The target is PhoU, a phosphate-specific transport system accessory protein from Actinomycetes: MERMRTVYREQMDNLAHSLIVMCDRVGSMHKLANKALFEADLVSAETVLSQIDSLEDLRQDAEQRAFELLAREAPVAGDLRQIVSGLYIVEDISRMGALSVHIANVARRRHPNKALPEPVEGFFREMAAVSEQMTHETRQVLIDYNVDQALALDKTDDSIDDIHQHLFTLTNDDNWPHTPAQTVDVTLLSRFYERYADHAVEVAARIVYLATGYKRDVYLDKLEDERDQRSFNQRLQALERHLRM

The starting binder is a nanobody of 124 residues: QVQLQESGGGLVQAGGSLRLSCAASGRTLYRYIIGWFRQAPGKEREFVAAVRWSSGSTYYADSVKGRFTISRDNAKNTVFLQMNSLKPEDTAVYYCAGVPKKELVKIEENYLYWGKGTQVTVSS

Structure prediction before any mutation:
Amino acid sequence: MERMRTVYREQMDNLAHSLIVMCDRVGSMHKLANKALFEADLVSAETVLSQIDSLEDLRQDAEQRAFELLAREAPVAGDLRQIVSGLYIVEDISRMGALSVHIANVARRRHPNKALPEPVEGFFREMAAVSEQMTHETRQVLIDYNVDQALALDKTDDSIDDIHQHLFTLTNDDNWPHTPAQTVDVTLLSRFYERYADHAVEVAARIVYLATGYKRDVYLDKLEDERDQRSFNQRLQALERHLRM
Amino acid sequence: QVQLQESGGGLVQAGGSLRLSCAASGRTLYRYIIGWFRQAPGKEREFVAAVRWSSGSTYYADSVKGRFTISRDNAKNTVFLQMNSLKPEDTAVYYCAGVPKKELVKIEENYLYWGKGTQVTVSS
């Protein structure tokens, strides 16, 4: 009885650890994809591509662990939420890996030339810096379940969304001077970074749900309501003190 | 669901100023970008300005940069469009509109929620 519950807890811990290992692999792939893109570095691009099968193995292993827990242990309440959320997190991290492969492929197709026209390179360097930081923060949230850090990713994502908006405007400007092939690359890469960041935010939202019991949006609404009530109460207390002094 | 109500339109002389308000109602406003479009008689509706509710980030059409300022007040659930240095070509019906935060702000067809519009007339 106690030994079987210990094995169950170990299997739950192994599932949680698998998510962190996958996040580390994707973080490495993403950094290499960014290097391939900005430096026209074929070796970095080929290295990202060489990691496709090992990332798929990590995904399948994590899914297998989750299915075995569901099938054999009849998990309930919080454990069921953790296992189901783990499956969603696996998919989000897998998509982040696939998007890094897409970035590397753009760089590989254009080698030895850079894919990005020089005037827009700075926008993509900023998106890459932000997406790398978001991957690191996602990893940390998977470890410590820090709700404040998890919520902060949504605001950080706004930076990538703002750049994505600007790039759309530039590519549709009558004065856009670049070839159709370059325009396709810029458009696709912009979408790849935006979607990469979206999936990182979704991972963090799943952790908010596990840590608080609320979906991210509901939890944010609760925090706003609490701040409004405290502000009102503070103003009321100040008025009461004034009137009674 | 989000409901939008414009106010503050009117008649103003060229070079003058006017402030439009858009009262937004609904939970989850942080999921949205709230923007302004305008339509002059006989012309297609065009993007003017937008603000991302979550961050306060702003976007402007080139024709209004430096003259118009968009902002939002979280406590009042209201978006403001401060219009300075108004020109006769700014004469239009101004619409407040809402789009999900992941959509592109300048694509009118993406906007899900629309106010009824408020008339702005700039006389010479």

The site is a mostly helical, strongly acidic surface. On the target, aspartates cluster from Asp154 to Asp162 and again from Asp217 to Asp225, while His164, Gln165, Phe168 and Thr169 form an uncharged patch. The nanobody reaches the site with all three binding loops, CDR1, CDR2 and CDR3. Residues are numbered sequentially along each chain, not by an antibody scheme.

Every structure and binding outcome here is computed, and nothing has been measured. Each trial is compared with the baseline, the best design up to that point.

What happens with serine in place of the binder's Tyr30 and leucine in place of its Lys106? Tyr30, in CDR1, hydrogen-bonds to the target's Asp217 and rests against Leu220, while Lys106, in CDR3, only grazes Thr169. The variant ranks far worse, and no reliable binding arrangement is predicted. Losing the ring and a positive charge could both matter, but the pair cannot be separated.

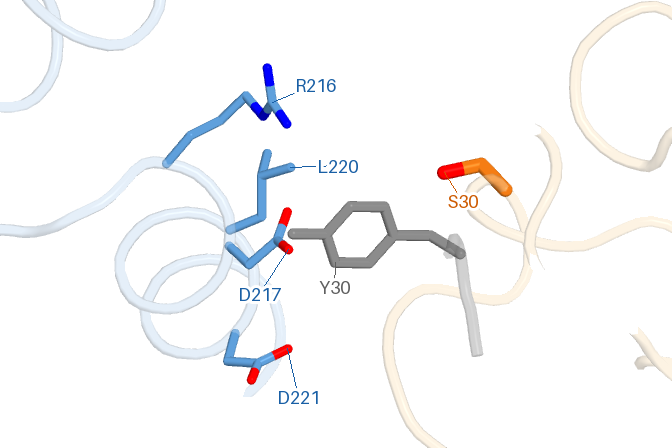
Serine in place of Tyr30 near the target's Asp217, Leu220 and Asp221, with the old side chain gray, the new one orange and target residues blue. Throughout, dashed lines are the polar contacts of just the one model drawn; some don't hold up in repeat predictions, and the text doesn't count them.

How does the binder fare with tyrosine in place of Ser54, histidine in place of Glu103 and phenylalanine in place of Ile107? Ser54 hydrogen-bonds to the target's Asp158, the backbone of Glu103 bonds to Gln165, and Ile107 lies against Phe168. This set ranks far worse, with the model unable to place the binder confidently. Three new rings may crowd the interface.

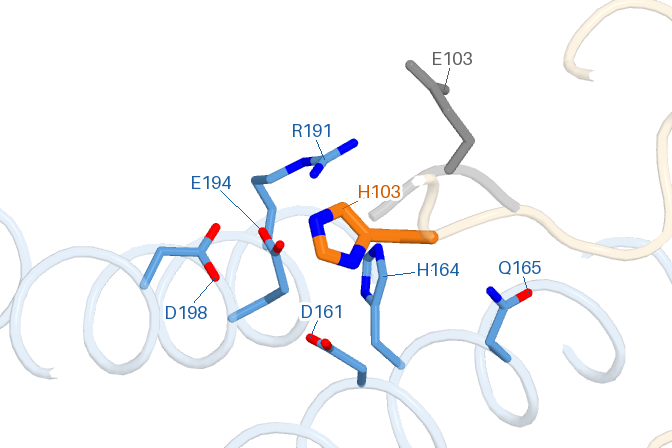
Histidine in place of Glu103, overlaid on the earlier design's pose, near the target's Asp161, His164 and Gln165.

What about glycine in place of Thr28 with arginine in place of Lys106? The old residues only brush the target, at Asp221 and Thr169 respectively. The pair ranks better and becomes the baseline. Arg106 hydrogen-bonds to Thr169, Gly28 sits lightly by Asp221 and Glu224, and the binder's Arg27 now leans on Asp221. Arginine's reach and glycine's flexibility are both plausible contributors.

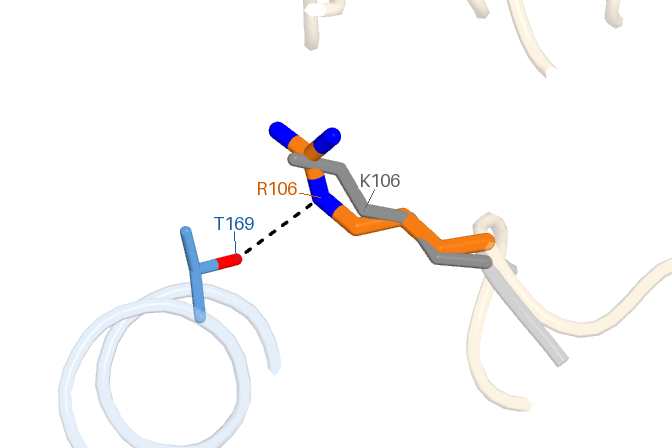
Arginine in place of Lys106 beside the target's Thr169.

What does asparagine do in place of Lys101? This CDR3 lysine forms salt bridges with the target's Asp154 and Asp158. The design ranks worse. Asn101 makes only faint contact with Asp161, probably because a short, neutral side chain offers neither the reach nor the charge those bridges need.

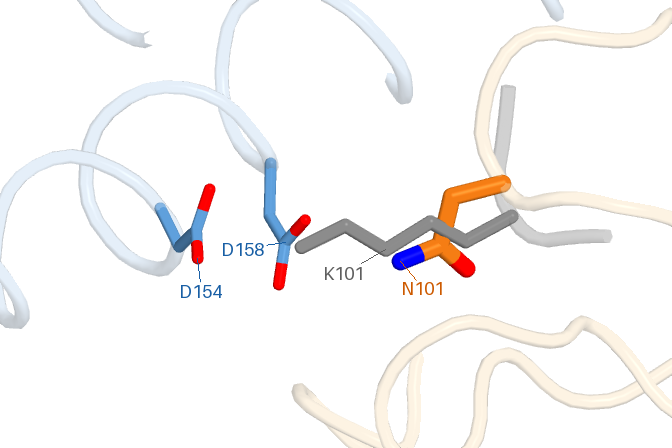
Asparagine in place of Lys101 near the target's Asp154 and Asp158.

How does phenylalanine compare in place of Tyr59? The CDR2 tyrosine hydrogen-bonds to the target's Asp162 and packs against Gln165. Phenylalanine ranks better and is carried forward. Its ring rests on both residues, without the hydrogen bond. The hydroxyl may be dispensable because the binder's Arg52 and Ser57 already serve Asp162, though the contacts do not fully explain the gain.

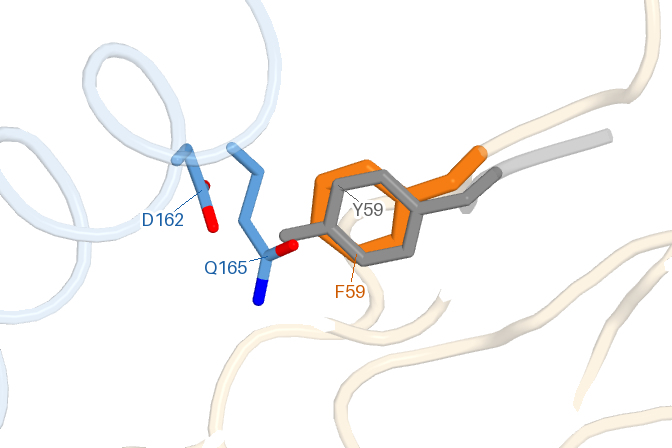
Phenylalanine in place of Tyr59 beside the target's Asp162 and Gln165.

And phenylalanine in place of Lys102? In the baseline, this CDR3 lysine forms salt bridges with the target's Asp157, Asp161, Glu194 and Asp198. The mutation ranks far worse and leaves no dependable model of the complex. A nonpolar ring cannot offset the charge of clustered carboxylates, which likely makes it a poor occupant of this pocket.

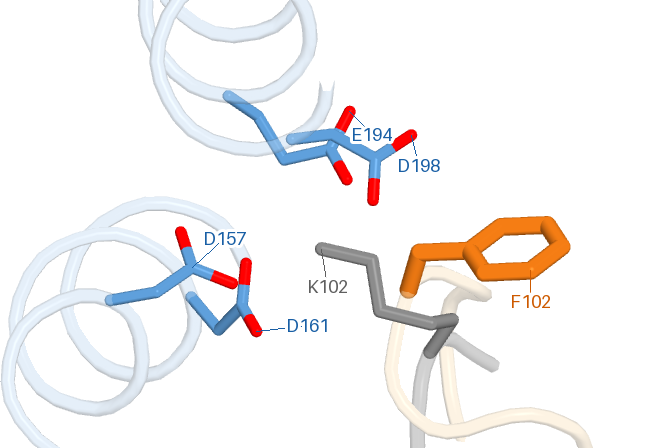
Phenylalanine in place of Lys102 among the target's Asp157, Asp161, Glu194 and Asp198.

What comes of leucine in place of Glu103, tyrosine in place of Leu104 and glutamate in place of Leu112? In CDR3, Glu103 bonds to the target's Gln165 through its backbone, Leu104 lies against Gln165 and Phe168, and Leu112 has no lasting contact. Together they rank better, and all three enter the baseline.

Tyr104 packs against His164 and Phe168 and hydrogen-bonds to His164 and Arg191, so both its ring and its polar tip find partners. Leu103 keeps the backbone bond while shedding a negative charge near an acidic surface, and Glu112 stays clear of the target. The tyrosine is a tempting explanation, but it is not tested alone.

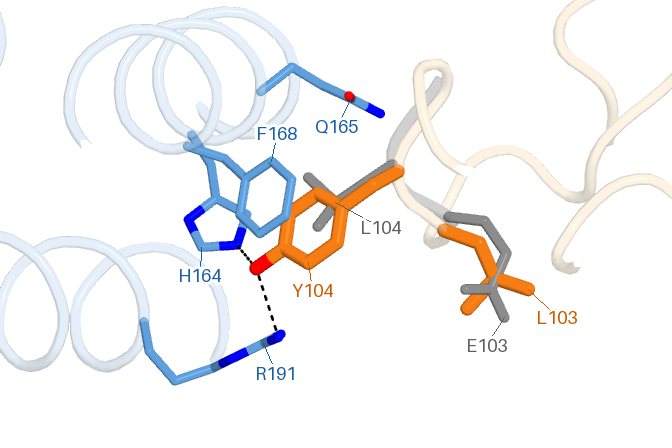
Tyrosine in place of Leu104 and leucine in place of Glu103, with the target's His164, Gln165, Phe168 and Arg191.

Where does the binder land with glutamate in place of Arg31, arginine in place of Ser55 and alanine in place of Val105? Arg31 now forms a salt bridge with the target's Asp221, and Ser55 skims Asp158 and Asp162. Val105 rests on Gln165 and bonds to it through the backbone. The combination ranks worse.

Arg55 gains a salt bridge to Asp162 and packs against Asp158 and Ser159. However, Glu31 sits near the like-charged Asp154, Ala105 keeps only the backbone bond, and the binder's Gly28 loses a backbone hydrogen bond it makes to Glu224 in the baseline. These costs seem to outweigh the new bridge.

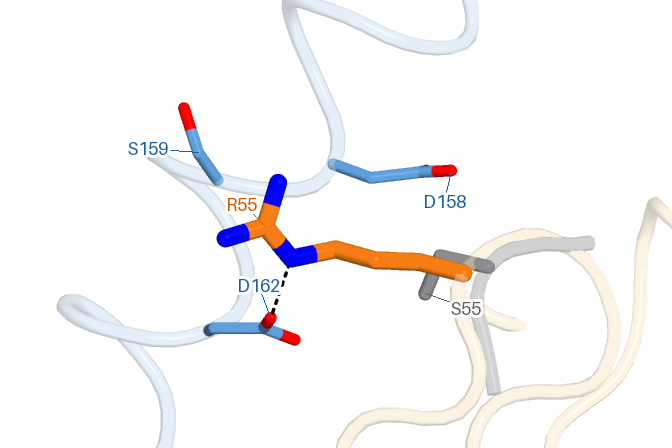
Arginine in place of Ser55 beside the target's Asp158, Ser159 and Asp162.

What follows from asparagine in place of Gly28 and tyrosine in place of Ser57? Gly28 has its backbone bond to the target's Glu224, and Ser57 hydrogen-bonds to Asp162. The result ranks far worse. Asn28 keeps the backbone bond and adds a hydrogen bond to Asp221, while Tyr57 merely leans on Asp162. Elsewhere, the binder's Arg27, Tyr30 and Phe59 lose contacts as Arg31, Arg52 and Lys101 gain some. The larger residues may shift the fit, but this mixed exchange does not clearly explain so large a drop.

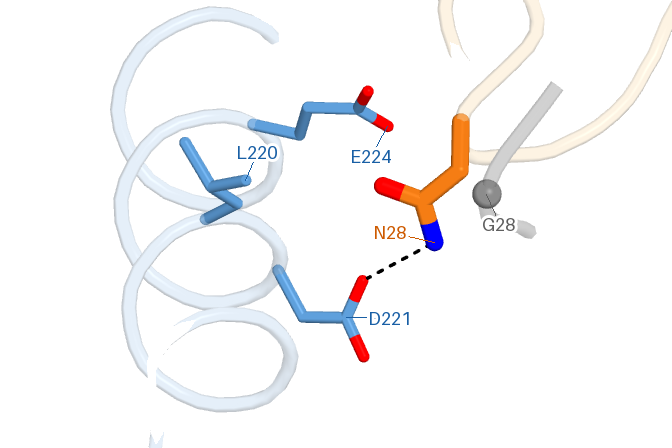
Asparagine in place of Gly28 near the target's Leu220, Asp221 and Glu224.

What if the binder has proline in place of Gly28, lysine in place of Arg106 and serine in place of Ile107? These residues contact the target's Glu224, Thr169 and Phe168, respectively. The trio ranks far worse, and the binder's position becomes uncertain. Proline restricts the backbone and lacks an amide hydrogen, while serine offers Phe168 little nonpolar surface. Either could hurt, as could giving up arginine's hold on Thr169.

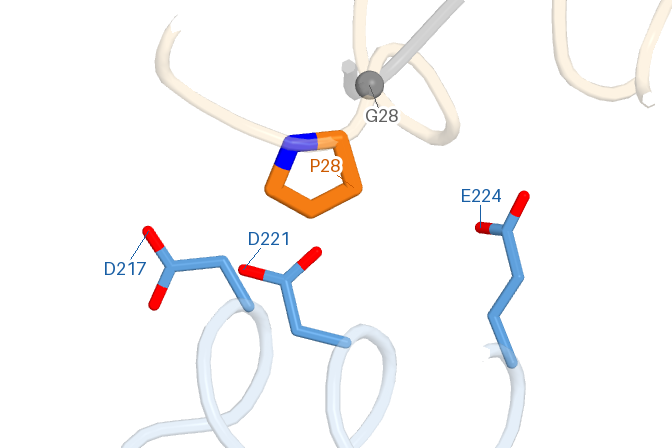
Proline in place of Gly28 near the target's Asp217, Asp221 and Glu224.

How does CDR2 respond to tyrosine in place of Arg52 and asparagine in place of Ser55? Arg52 packs against the target's Asp158 and forms salt bridges with it and Asp162, both of which Ser55 only brushes. This design ranks far worse, without a trustworthy predicted complex. The missing positive charge is the likelier cause, though the asparagine may contribute.

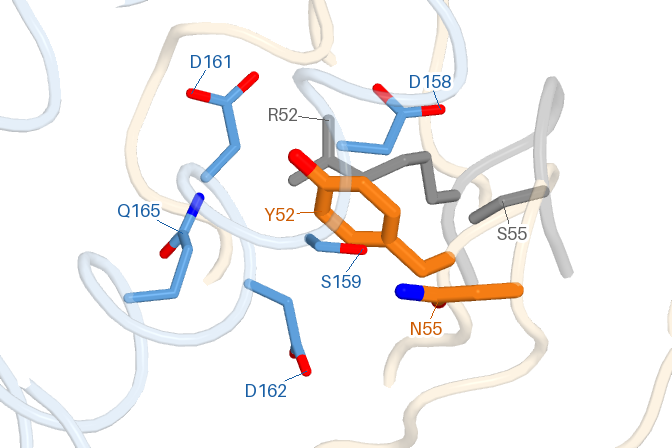
Tyrosine in place of Arg52 and asparagine in place of Ser55, near the target's Asp158, Asp161 and Asp162.

What about tyrosine in place of Arg52 alongside isoleucine in place of Leu29? Arg52 bridges the same two aspartates, and Leu29 grazes the target's Glu224. This pairing also ranks far worse. Tyr52 lies against Asp158 and Asp161 without salt bridges, and Ile29 has no stable contact. The binder's Gly28 and Tyr30 lose hydrogen bonds, although Arg31 gains a bridge to Asp217. Packing seems a poor substitute for charge at position 52, but the CDR1 changes may count too.

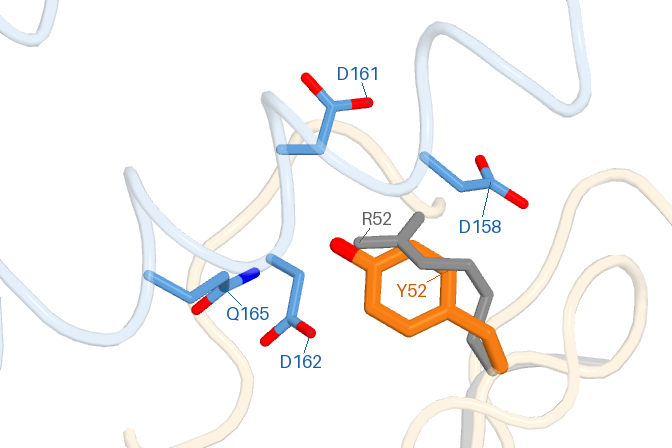
Tyrosine in place of Arg52 beside the target's Asp158, Asp161 and Asp162.

What is the effect of aspartate in place of Gly28, phenylalanine in place of Tyr30 and arginine in place of Leu103? Gly28 and Leu103 make backbone bonds to the target's Glu224 and Gln165. Tyr30 rests on Leu220 and hydrogen-bonds to Asp221 and the backbone of Asp217. The variant ranks worse.

Asp28 sits by the like-charged Asp221, Phe30 only skims Asp154, and Arg103 keeps the backbone bond. The binder's Arg27 loses its packing on Asp221, and Arg31 switches from Asp221 to Asp217, close to the target's positive Arg216. Repulsion and the missing hydroxyl probably combine to unsettle CDR1.

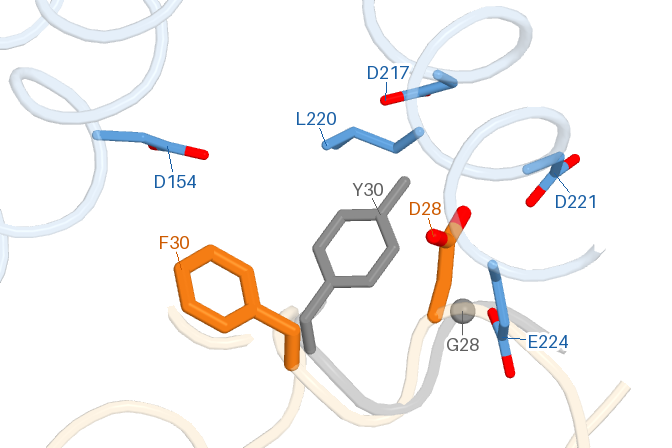
Phenylalanine in place of Tyr30 and aspartate in place of Gly28, with the target's Asp154, Asp217, Leu220, Asp221 and Glu224.

How do valine in place of Tyr104 and threonine in place of Arg106 perform? Tyr104 engages the target's His164, Phe168 and Arg191, while Arg106 packs against Thr169 and hydrogen-bonds to it. The pair ranks far worse. Val104 retains only Phe168, and Thr106 makes glancing contact with Phe168 and Thr169. Both appear too short to preserve the packing and hydrogen bonds of this patch.

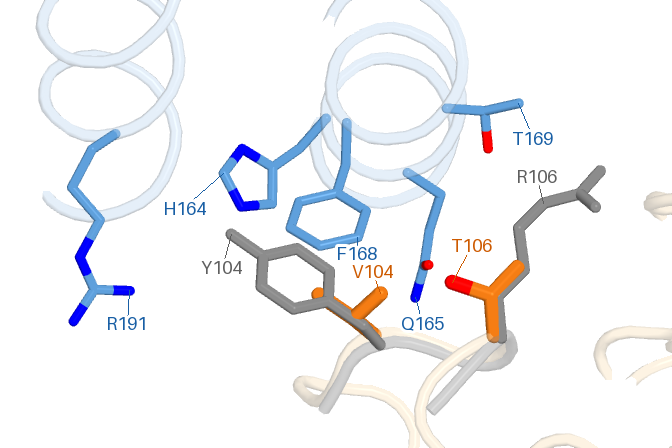
Valine in place of Tyr104 and threonine in place of Arg106, with the target's His164, Phe168, Thr169 and Arg191.

What does glutamate do in place of Arg52, the partner of the target's Asp158 and Asp162? On its own, the mutation ranks far worse, and no convincing complex emerges. Reversing the charge presumably turns attraction into repulsion. With nothing else changed, this result can be assigned to position 52.

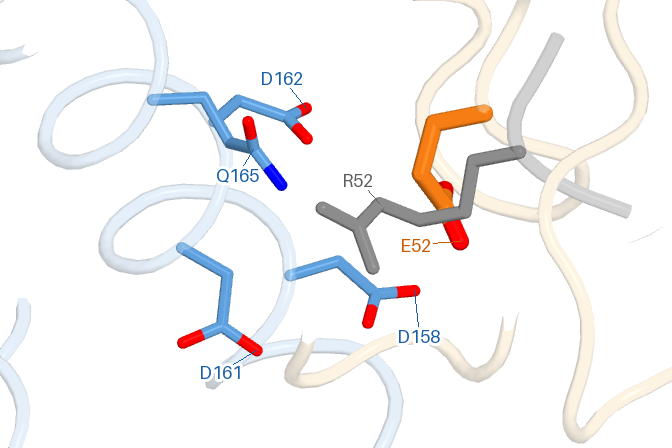
Glutamate in place of Arg52 near the target's Asp158, Asp161 and Asp162.

What happens with tryptophan in place of Arg31 and phenylalanine in place of Arg52? The first arginine pairs with the target's Asp221, the second with Asp158 and Asp162. The design ranks far worse and cannot be positioned with confidence. Bulky neutral rings probably fail to make up for salt bridges lost at both acidic clusters.

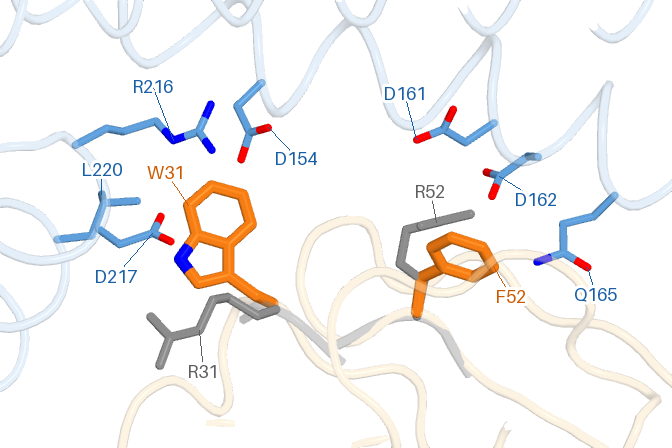
Phenylalanine in place of Arg52 and tryptophan in place of Arg31, overlaid on the earlier design's pose, near the target's Asp154, Asp161, Asp162 and Asp217.

How does the binder fare with glutamate in place of Arg27, arginine in place of Tyr30 and threonine in place of Arg52? Arg27 leans on the target's Asp221 and forms a salt bridge with Asp225. Tyr30 contacts Asp217, Leu220 and Asp221, and Arg52 bridges Asp158 and Asp162. This set ranks far worse, with no reliable arrangement predicted. One new arginine seems unable to offset a reversed charge, a removed charge and a lost ring.

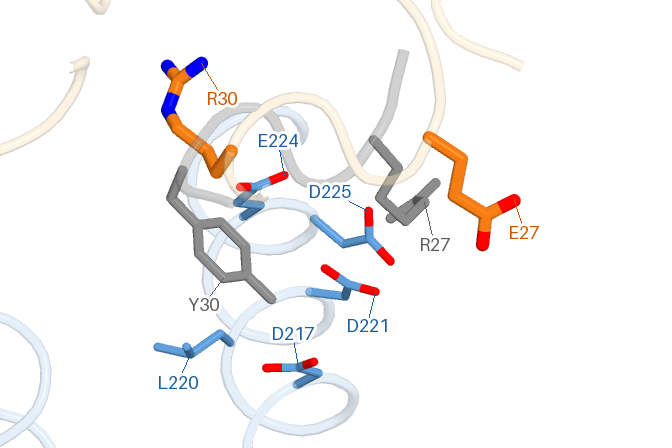
Glutamate in place of Arg27 and arginine in place of Tyr30, overlaid on the earlier design's pose, near the target's Asp217, Leu220, Asp221 and Asp225.

The best design overall carries Gly28, Phe59, Leu103, Tyr104, Arg106 and Glu112. It ranks far better than the start, and its interface is predicted with confidence, although its framework residue Asp62 lies near the target's like-charged Asp173.

Its sequence is: QVQLQESGGGLVQAGGSLRLSCAASGRGLYRYIIGWFRQAPGKEREFVAAVRWSSGSTFYADSVKGRFTISRDNAKNTVFLQMNSLKPEDTAVYYCAGVPKKLYVRIEENYEYWGKGTQVTVSS

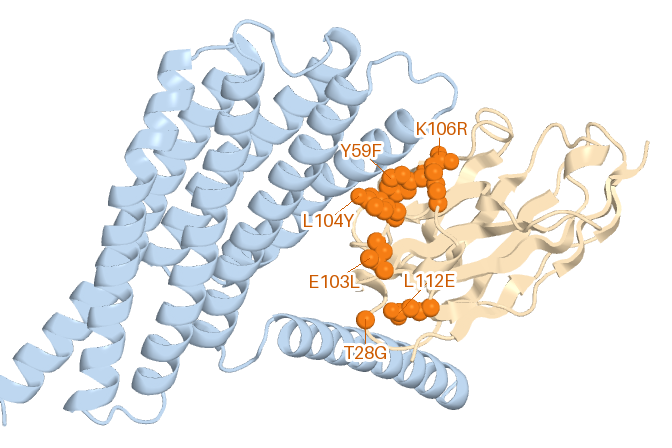
The whole final complex, with the target pale blue, the binder pale orange and the side chains that differ from the start as orange spheres.

Against this target, the predictions favor long, positive side chains facing the acidic clusters. The firmest evidence is for the binder's Lys101, Lys102 and Arg52, where single replacements each weaken predicted binding. Arg27 and Arg31 play a similar role at the target's Asp225 and Asp221, though they are only tested in combinations.

At the uncharged patch, the favored binder has phenylalanine at 59 and valine at 105 against the target's Gln165, isoleucine at 107 against Phe168, and arginine at 106 reaching Thr169. Tyrosine at 104 supplies both packing and hydrogen bonds, and position 103 contacts the target through its backbone. Elsewhere the predictions favor glycine at 28, tyrosine at 30, and small hydrogen-bonding serines at 54 and 57. They disfavor putting acidic residues beside the target's aspartates, trading salt bridges for aromatic bulk, and shortening the CDR3 side chains that cover Phe168 and its neighbors.